Reading the interface of a minibinder against papillomavirus E1

The target is the SF3 helicase domain of replication protein E1 from human papillomavirus type 61: VEFVPFISALKLFLKGVPKKSCMVFYGPSDTGKSLFCMSLLNFLGGAVISYVNSSSHFWLSPLADTKVGLLDDATYQCWQYIDTYLRTVLDGNAISIDRKHRNLTQLKCPPLMITTNINPLEDPTFKYLHSRIVVFQFLHKCPLNSNGDPV

The starting design is a minibinder of 69 residues: QSLGERFALILRVLYRLMSSLNEEKARELLDVLSELADFSDDERREVDRAIRQVVREADALDAADAANN

In silico complex, binder last:
Amino acid sequence: VEFVPFISALKLFLKGVPKKSCMVFYGPSDTGKSLFCMSLLNFLGGAVISYVNSSSHFWLSPLADTKVGLLDDATYQCWQYIDTYLRTVLDGNAISIDRKHRNLTQLKCPPLMITTNINPLEDPTFKYLHSRIVVFQFLHKCPLNSNGDPV
Amino acid sequence: QSLGERFALILRVLYRLMSSLNEEKARELLDVLSELADFSDDERREVDRAIRQVVREADALDAADAANN
């Protein structure tokens, strides 16, 4: 990962620029992508979400109350869901969500980080996502000490 | 965990993920992140100390590696 492209993307991301406010961190699980995203999320005071296949979109609820979000470990099914239901969210538009066992509310998605071992840019199935996400690739191991910090 | 400790972790991870991180880039990162959050003067000083500490750690590792070659 190179600093200049990263910092340039981060500036647009934090401003909430449509189609530039979803940063994807792609690579194997031992490369530090989740540790980096979690460390950044904790510094900024954000919320973590986990994918649930539901048309009510209730699993997105924590994003309504935070200024930055993290979707950790997006699976192929999660990417299909994003492609089917969340394109307009990535464009910067609000969607209706059901806050599990609550009334519907409007969600305008905050800047969202996604960690994944699936690169949507390499899959034509997700061609409509290619202009709506910014992908950074993590290929090298990031060894950790007993405290969970980089060695 | 203090704000400085949280930023130090970010930098330590980035030192593993990027070949060219340095103090100037660490400070640029802080400036960019500050656009989303308002930090008090005390918080800014705390993070500034964390930057210097992590940069010193990285420079010491580079000096040790050079001495071994």
């Amino acid at each position: 990962v190179e600093f200049v492209p990263f910092i340039s993307a981060l500036k647009l991301f934090l401003k909430g620029v449509p189609k530039k406010s979803c940063m994807v961190f792609y690579g194997p699980s031992d490369t530090g992508k989740s540790l980096f995203c979690m460390s950044l999320l904790n510094f900024l005071g954000g919320a973590v979400i986990s994918y649930v296949n539901s048309s009510s979109h209730f699993w997105l609820s924590p994003l309504a109350d935070t200024k930055v979000g993290l979707l950790d470990d997006a699976t192929y099914q999660c990417w299909q869901y994003i492609d089917t239901y969340l394109r307009t969210v990535l464009d910067g538009n609000a969607i209706s969500i059901d806050r599990k066992h609550r009334n519907l509310t409007q969600l305008k998605c905050p800047p969202l980080m996604i960690t994944t071992n699936i690169n949507p840019l390499e899959d034509p199935t997700f061609k409509y996502l290619h202009s709506r996400i910014v992908v950074f690739q993590f290929l090298h191991k990031c060894p950790l000490n007993s405290n969970g910090d980089p060695v | 965990q203090s704000l400085g400790e949280r930023f130090a972790l970010i930098l330590r991870v980035l030192y593993r993920l990027m070949s060219s991180l340095n103090e100037e880039k660490a400070r640029e990162l802080l400036d960019v992140l500050s656009e989303l959050a308002d930090f008090s003067d005390d918080e800014r000083r705390e993070v500034d100390r964390a930057i210097r500490q992590v940069v010193r750690e990285a420079d010491a590792l580079d000096a040790a590696d050079a001495a071994n070659n």

The site is largely helical and hydrophobic. The binder's first helix lies along target Leu35, Phe36, Ser39, Leu40 and Phe43 and reaches a loop bearing target Cys142 and Pro150. Its second helix covers target Phe3, Ile7 and Lys11.

All structures and outcomes here are computed, and no experiment backs them. Each trial makes swaps in the current lead, the best binder so far, and they carry forward only if the variant takes its place.

Is it a gain or a loss for binding to put isoleucine in place of both Arg16 and Lys25, tryptophan in place of Val32 and glutamate in place of Ala37?

Prediction: Seemingly a large loss. The variant cannot be placed reliably on the target, so there are no new contacts to read. Binder Val32 ordinarily nestles against target Ile7, Leu10 and Lys11, where tryptophan may not fit, but any of the swaps could contribute.

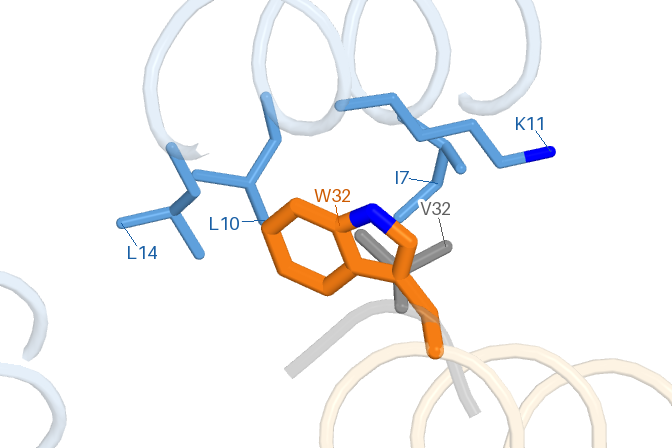
Tryptophan in place of Val32, with the old side chain gray, the new one orange, and target Ile7, Leu10, Lys11 and Leu14 blue. Each close-up shows one of several predicted models, with close polar atoms joined by dashes; the text follows the consensus of the predictions, so the two can differ.

Given leucine in place of Ile10, glycine in place of Met18, arginine in place of Lys25 and methionine in place of Glu28, would the binder hold on more firmly?

Prediction: No, less firmly. Glycine gives up methionine's contacts with target Val1, Phe3 and Phe6, and binder position 28 loses its salt bridge to target Lys11. Uncovering that aromatic patch is a plausible cost.

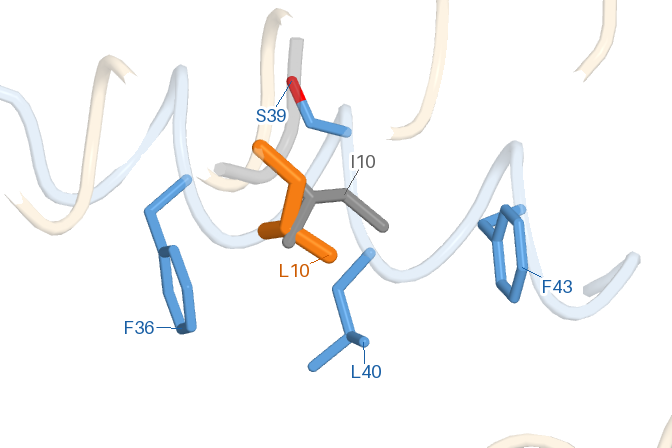
Leucine in place of Ile10, beside target Phe36, Ser39, Leu40 and Phe43.

If the binder carried aspartate in place of Leu9, leucine in place of Ile10, valine in place of Arg16 and methionine in place of Glu28, would binding get stronger?

Prediction: No, it would stay about the same. Binder Leu10 adds a contact with target Phe36, while Asp9 lets go of target Ser39. The hydrogen bond to target Val151 and the salt bridge to target Lys11 also disappear, so gains and losses may cancel.

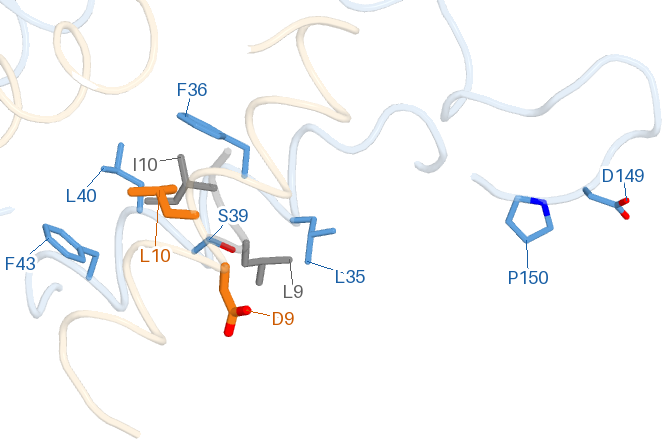
Leucine in place of Ile10 and aspartate in place of Leu9, near target Phe36, Ser39 and Phe43.

Would you expect leucine in place of Ile10, valine in place of Arg16 and arginine in place of Lys25 to destabilise the complex?

Prediction: No, its stability likely stays about the same. Binder position 10 trades target Phe43 for Phe36, and position 16 shifts along the target loop to Pro143 and Pro150. These look like even exchanges, and the starting design remains the current lead.

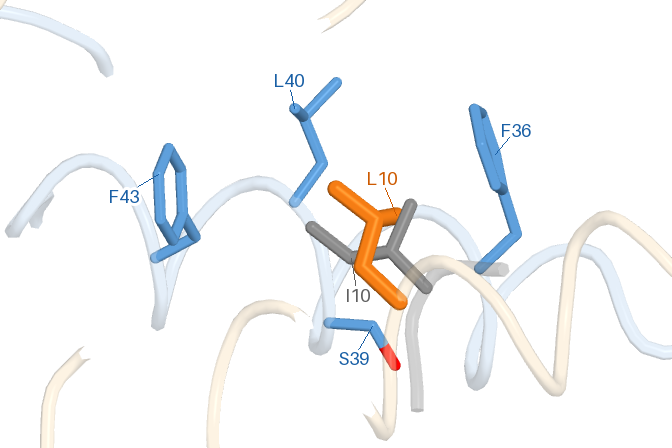
Leucine in place of Ile10, with target Phe36, Leu40 and Phe43.

Weaker or stronger: the binder with aspartate in place of Leu9, alanine in place of Val13, valine in place of Arg16 and methionine in place of Glu28?

Prediction: Stronger, and this becomes the current lead. Binder Ala13 keeps target Leu35 and Phe36 while releasing Pro150, and binder Arg6 gains a hydrogen bond to the backbone of target Phe43. The third trial shares the other three swaps and comes out level, which suggests that a small residue at 13 lets the helix seat better. That trial also changes position 10, however, so the comparison is imperfect.

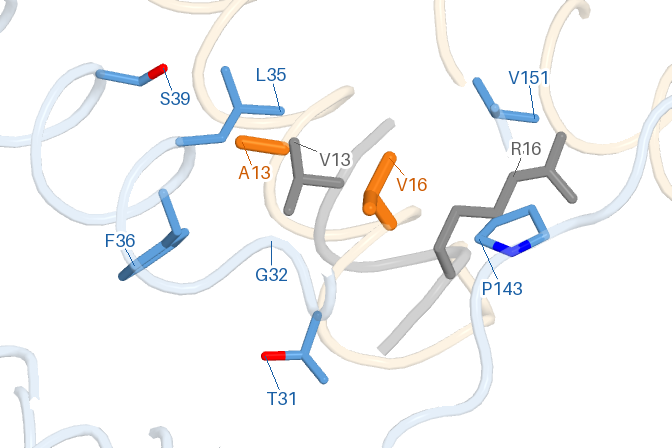
Alanine in place of Val13 and valine in place of Arg16, near target Thr31, Gly32, Leu35 and Phe36.

How would you characterise the impact on the bound state of threonine in place of Gln1 and isoleucine in place of Met18?

Prediction: It is destabilised. Binder Ile18 keeps target Phe3 but loses Val1, and binder Arg6 parts from target Phe43. Since the binder's first residue hardly engages the target, the shorter, branched side chain at 18 is the likelier cause.

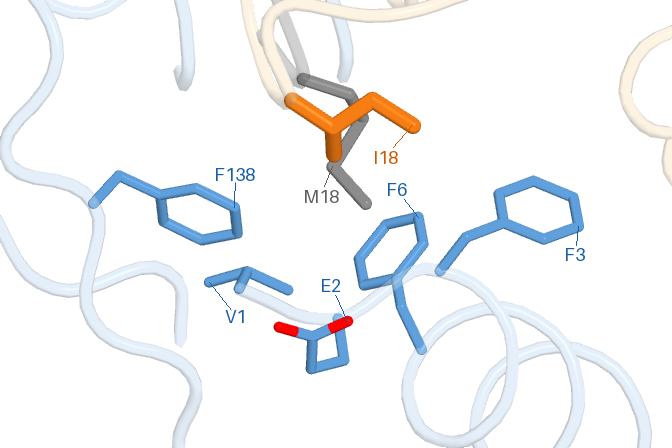
Isoleucine in place of Met18, beside target Val1, Phe3 and Phe6.

In your view, is isoleucine in place of Ala13, with phenylalanine in place of Lys25, a gain or a loss for binding?

Prediction: Seemingly a heavy loss. Both positions keep their target partners, Leu35 and Phe36 for one and Phe3 for the other, but binder Arg6 again leaves target Phe43. Extra bulk at 13 may lift the helix, although the phenylalanine could share the blame.

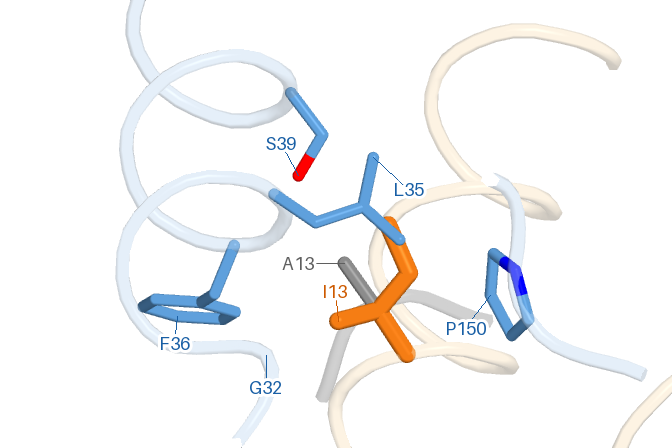
Isoleucine in place of Ala13, facing target Leu35 and Phe36.

With valine in place of Leu36, would the binder grip the target more firmly?

Prediction: Yes, slightly more firmly, and the swap is kept. At the end of the second helix, valine still meets target Leu14 but no longer reaches target Leu44. The contacts do not explain the gain.

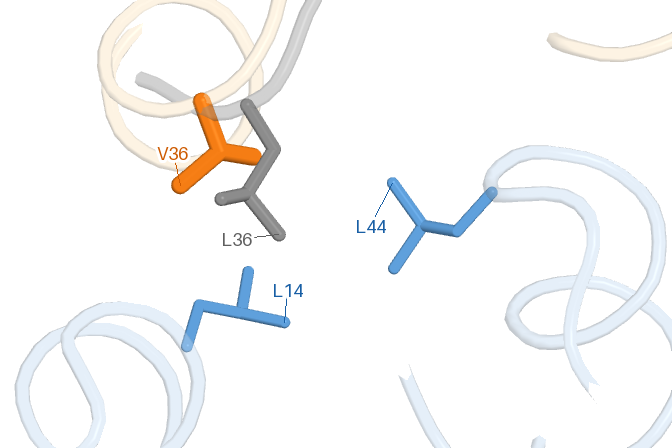
Valine in place of Leu36, with target Leu14 and Leu44.

Would binding strengthen if the binder carried valine in place of Phe7, leucine in place of both Ala13 and Met18, and tryptophan in place of Leu33?

Prediction: No, it would weaken greatly. Every swapped position keeps its partners, yet binder Ile10 loses target Phe36 and Leu40. Larger residues at 13 and 33 may prop the binder away from this hydrophobic surface, while valine offers target Phe43 less area than an aromatic ring does.

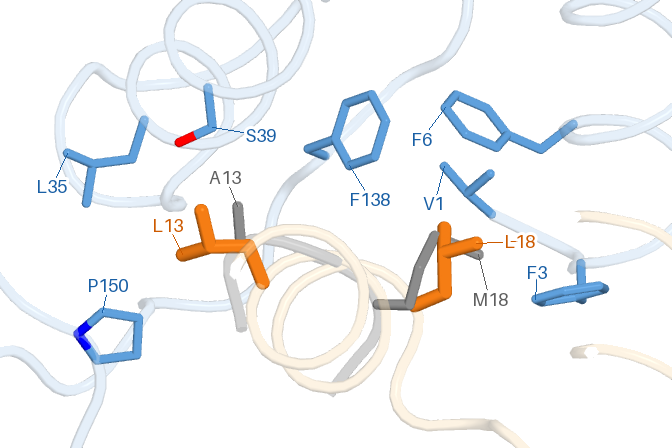
Leucine in place of both Met18 and Ala13, near target Phe3, Phe6, Leu35 and Pro150.

Should we expect leucine in place of Arg6, alanine in place of Ile10 and valine in place of Lys25 to destabilise the complex?

Prediction: Yes, it is likely destabilised. Leucine's side chain cannot make arginine's hydrogen bond to the backbone of target Phe43. Alanine only grazes target Phe36 and Ser39, where isoleucine covers both along with Leu40 and Phe43, so it probably leaves a hollow in the interface.

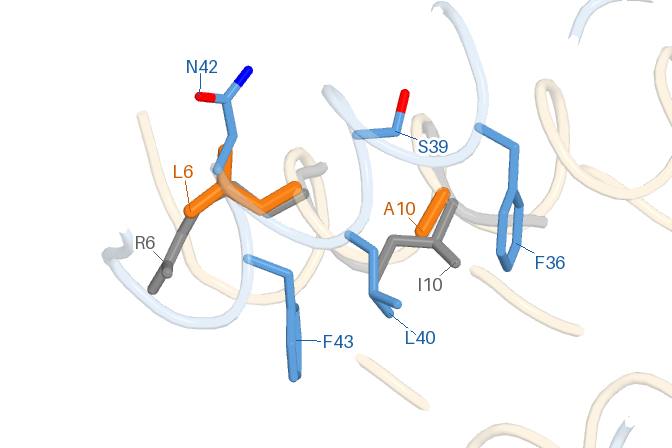
Alanine in place of Ile10 and leucine in place of Arg6, near target Phe36, Asn42 and Phe43.

Weaker or stronger: the binder with tyrosine in place of both Val16 and Phe39?

Prediction: Weaker. Binder Tyr16 leaves target Leu35 for Cys142 and Val151, hydrogen bonding to the latter's backbone, and binder Tyr39 stays on target Phe43. Meanwhile binder Glu35 loses its salt bridge to target Lys11. That loss, or the cost of burying a hydroxyl, may outweigh the new bond.

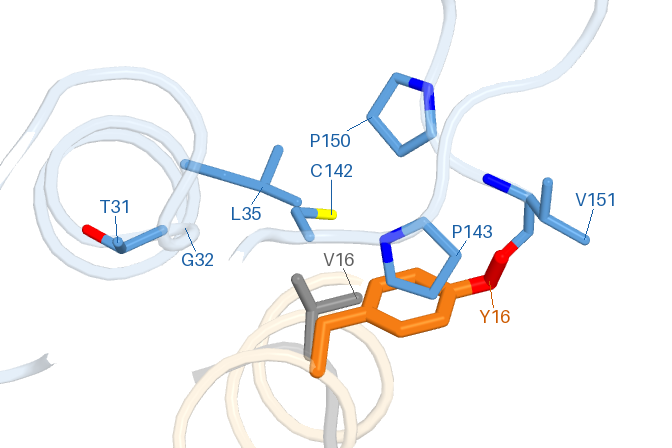
Tyrosine in place of Val16, with target Leu35, Cys142 and Val151.

What happens to the bound state with valine in place of Met28, phenylalanine in place of Val32 and tyrosine in place of Leu33?

Prediction: It is greatly destabilised. Binder position 32 loses target Leu10, and although Tyr33 reaches target Leu14 and Leu40, binder Ile10 comes away from target Phe36 and Leu40. Neighbouring rings on the second helix plausibly crowd a surface that suits smaller side chains.

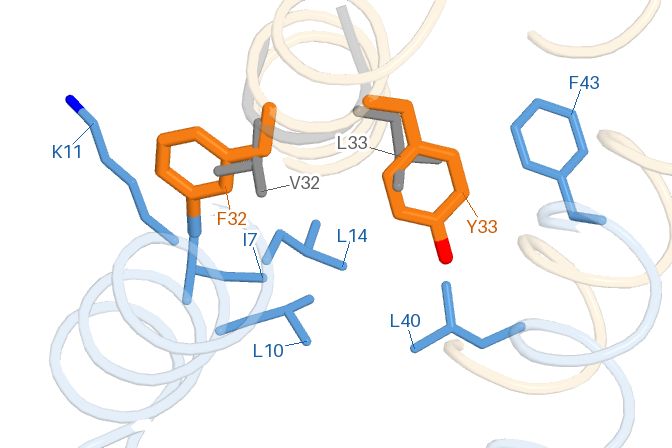
Phenylalanine in place of Val32 and tyrosine in place of Leu33, near target Ile7, Leu10, Leu40 and Phe43.

Would you call asparagine in place of Val32 a gain or a loss for binding?

Prediction: Seemingly neither; a wash. Asparagine gives up target Leu10, stays against target Lys11 and hydrogen bonds to the backbone of target Ile7. A compact polar residue apparently can make up for the packing it loses. Valine stays.

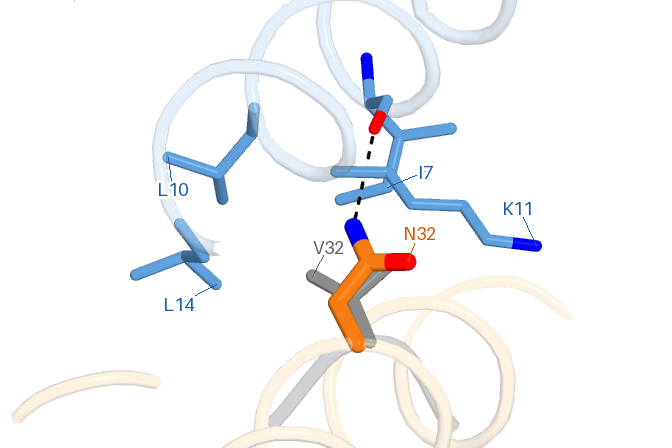
Asparagine in place of Val32, beside target Ile7, Leu10 and Lys11.

Would arginine in place of Lys25, by itself, make the binder hold on more firmly?

Prediction: No, about as firmly as before. Either residue rests on target Phe3, and both are long and positively charged, which probably makes them interchangeable here. The current lead is unchanged.

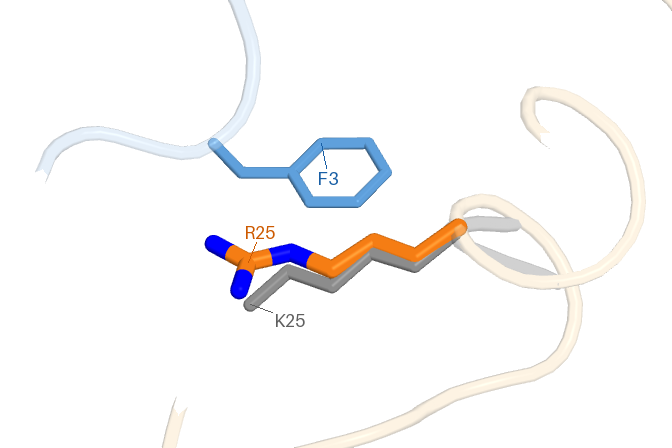
Arginine in place of Lys25, beside target Phe3.

If the binder carried leucine in place of Ile10 and glycine in place of Ser19, would its binding get stronger?

Prediction: Yes, a little, and both swaps carry forward. Leucine covers the same target residues as isoleucine, while glycine, in the loop after the first helix, makes no lasting contact. Binder Arg6, Val16 and Leu33 pick up target Asn42, Cys142 and Leu44 respectively. This suggests a subtle resettling that either swap could cause.

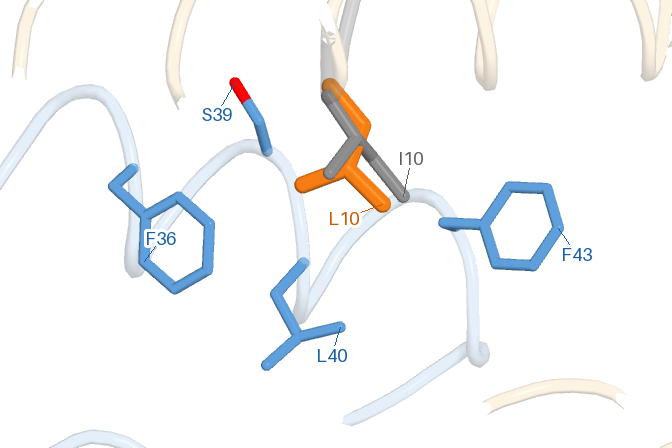
Leucine in place of Ile10, among target Phe36, Ser39, Leu40 and Phe43.

Do you expect valine in place of Leu3, leucine in place of Met28 and tryptophan in place of Glu35 to destabilise the complex?

Prediction: No, its stability is likely much the same. The first two keep target Phe43 and Phe3 respectively. Tryptophan forfeits the salt bridges to target Lys11 and Lys15 but lies against both lysines, perhaps recovering through packing what it loses in charge pairing.

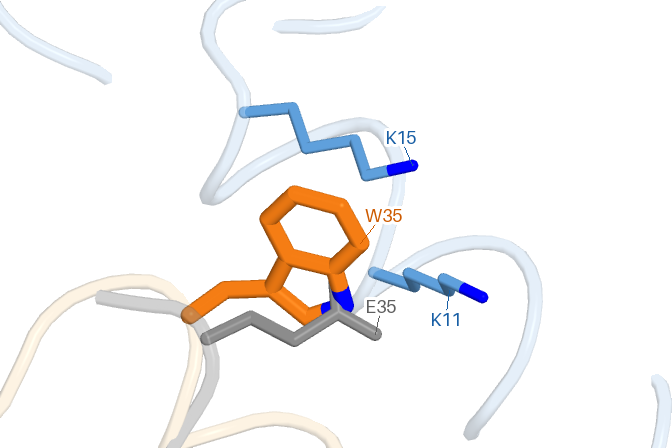
Tryptophan in place of Glu35, with target Lys11 and Lys15.

Weaker or stronger: the binder with glycine in place of Ala13, phenylalanine in place of Met18 and alanine in place of Ser34?

Prediction: Neither. Glycine only brushes target Leu35 and Phe36, while phenylalanine keeps methionine's partners and adds target Phe138, so the two may offset each other. Binder position 34 has no steady partner either way.

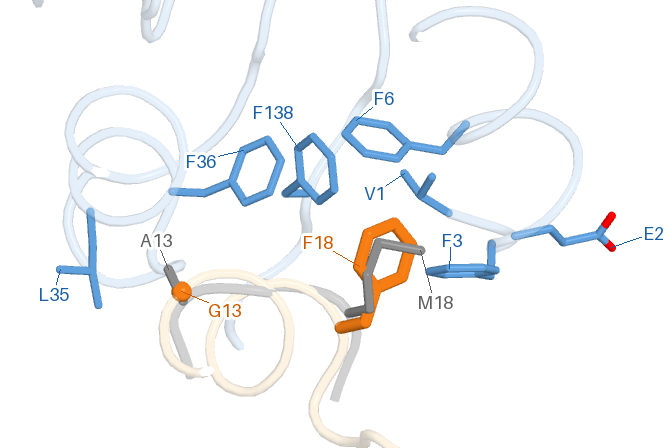
Phenylalanine in place of Met18 and glycine in place of Ala13, near target Phe3, Phe6, Phe36 and Phe138.

How does the bound state respond to arginine in place of both Lys25 and Asp65, with leucine in place of Val47?

Prediction: It is slightly stabilised, and the swaps are kept. The binder's third helix now takes part, with Leu47 reaching target Phe43 and Arg65 lying against target Pro143 and Pro150. Binder Tyr15 and Leu61 also meet target Leu144. Because arginine at 25 is neutral alone, the third-helix swaps are the likelier source of the gain.

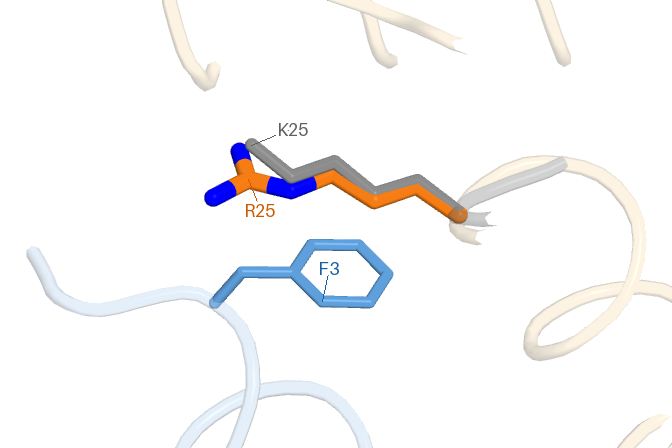
Arginine in place of Lys25, next to target Phe3.

This last variant is the best overall, and is predicted to bind far better than the starting design: QSLGERFADLLRALYVLMGSLNEERARMLLDVLSEVADFSDDERRELDRAIRQVVREADALDAARAANN

It carries Asp9, Leu10, Ala13, Val16, Gly19, Arg25, Met28, Val36, Leu47 and Arg65.

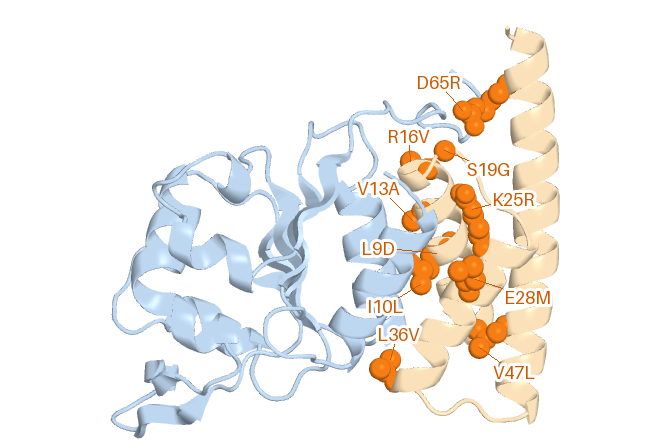
The final complex, with the target pale blue, the binder pale orange and the side chains that differ from the start as orange spheres.

So what does this target want? The predictions favor a closely fitted hydrophobic face on the binder's first helix. That means leucine or isoleucine at 10 between target Phe36 and Phe43, something as small as alanine at 13, and methionine or phenylalanine at 18 against target Phe3. Binder Leu14 and Leu17 cover target Phe36, while binder positions 3, 7, 33 and 39 surround target Phe43 and Arg6 hydrogen bonds to its backbone.

On the second helix, they favor compact residues at 32 and 36, and accept lysine or arginine at 25 and glutamate or tryptophan at 35. Third-helix side chains that reach target Phe43 and the Pro143 to Pro150 loop appear to add a little.

The changes to avoid are bulk at binder position 13, aromatic rings at 32 or 33, and stripping the side chain from 10 or 18, though each warning is inferred from swaps made in combination. In these models, matching each side chain to the available space seems to matter more than adding contacts.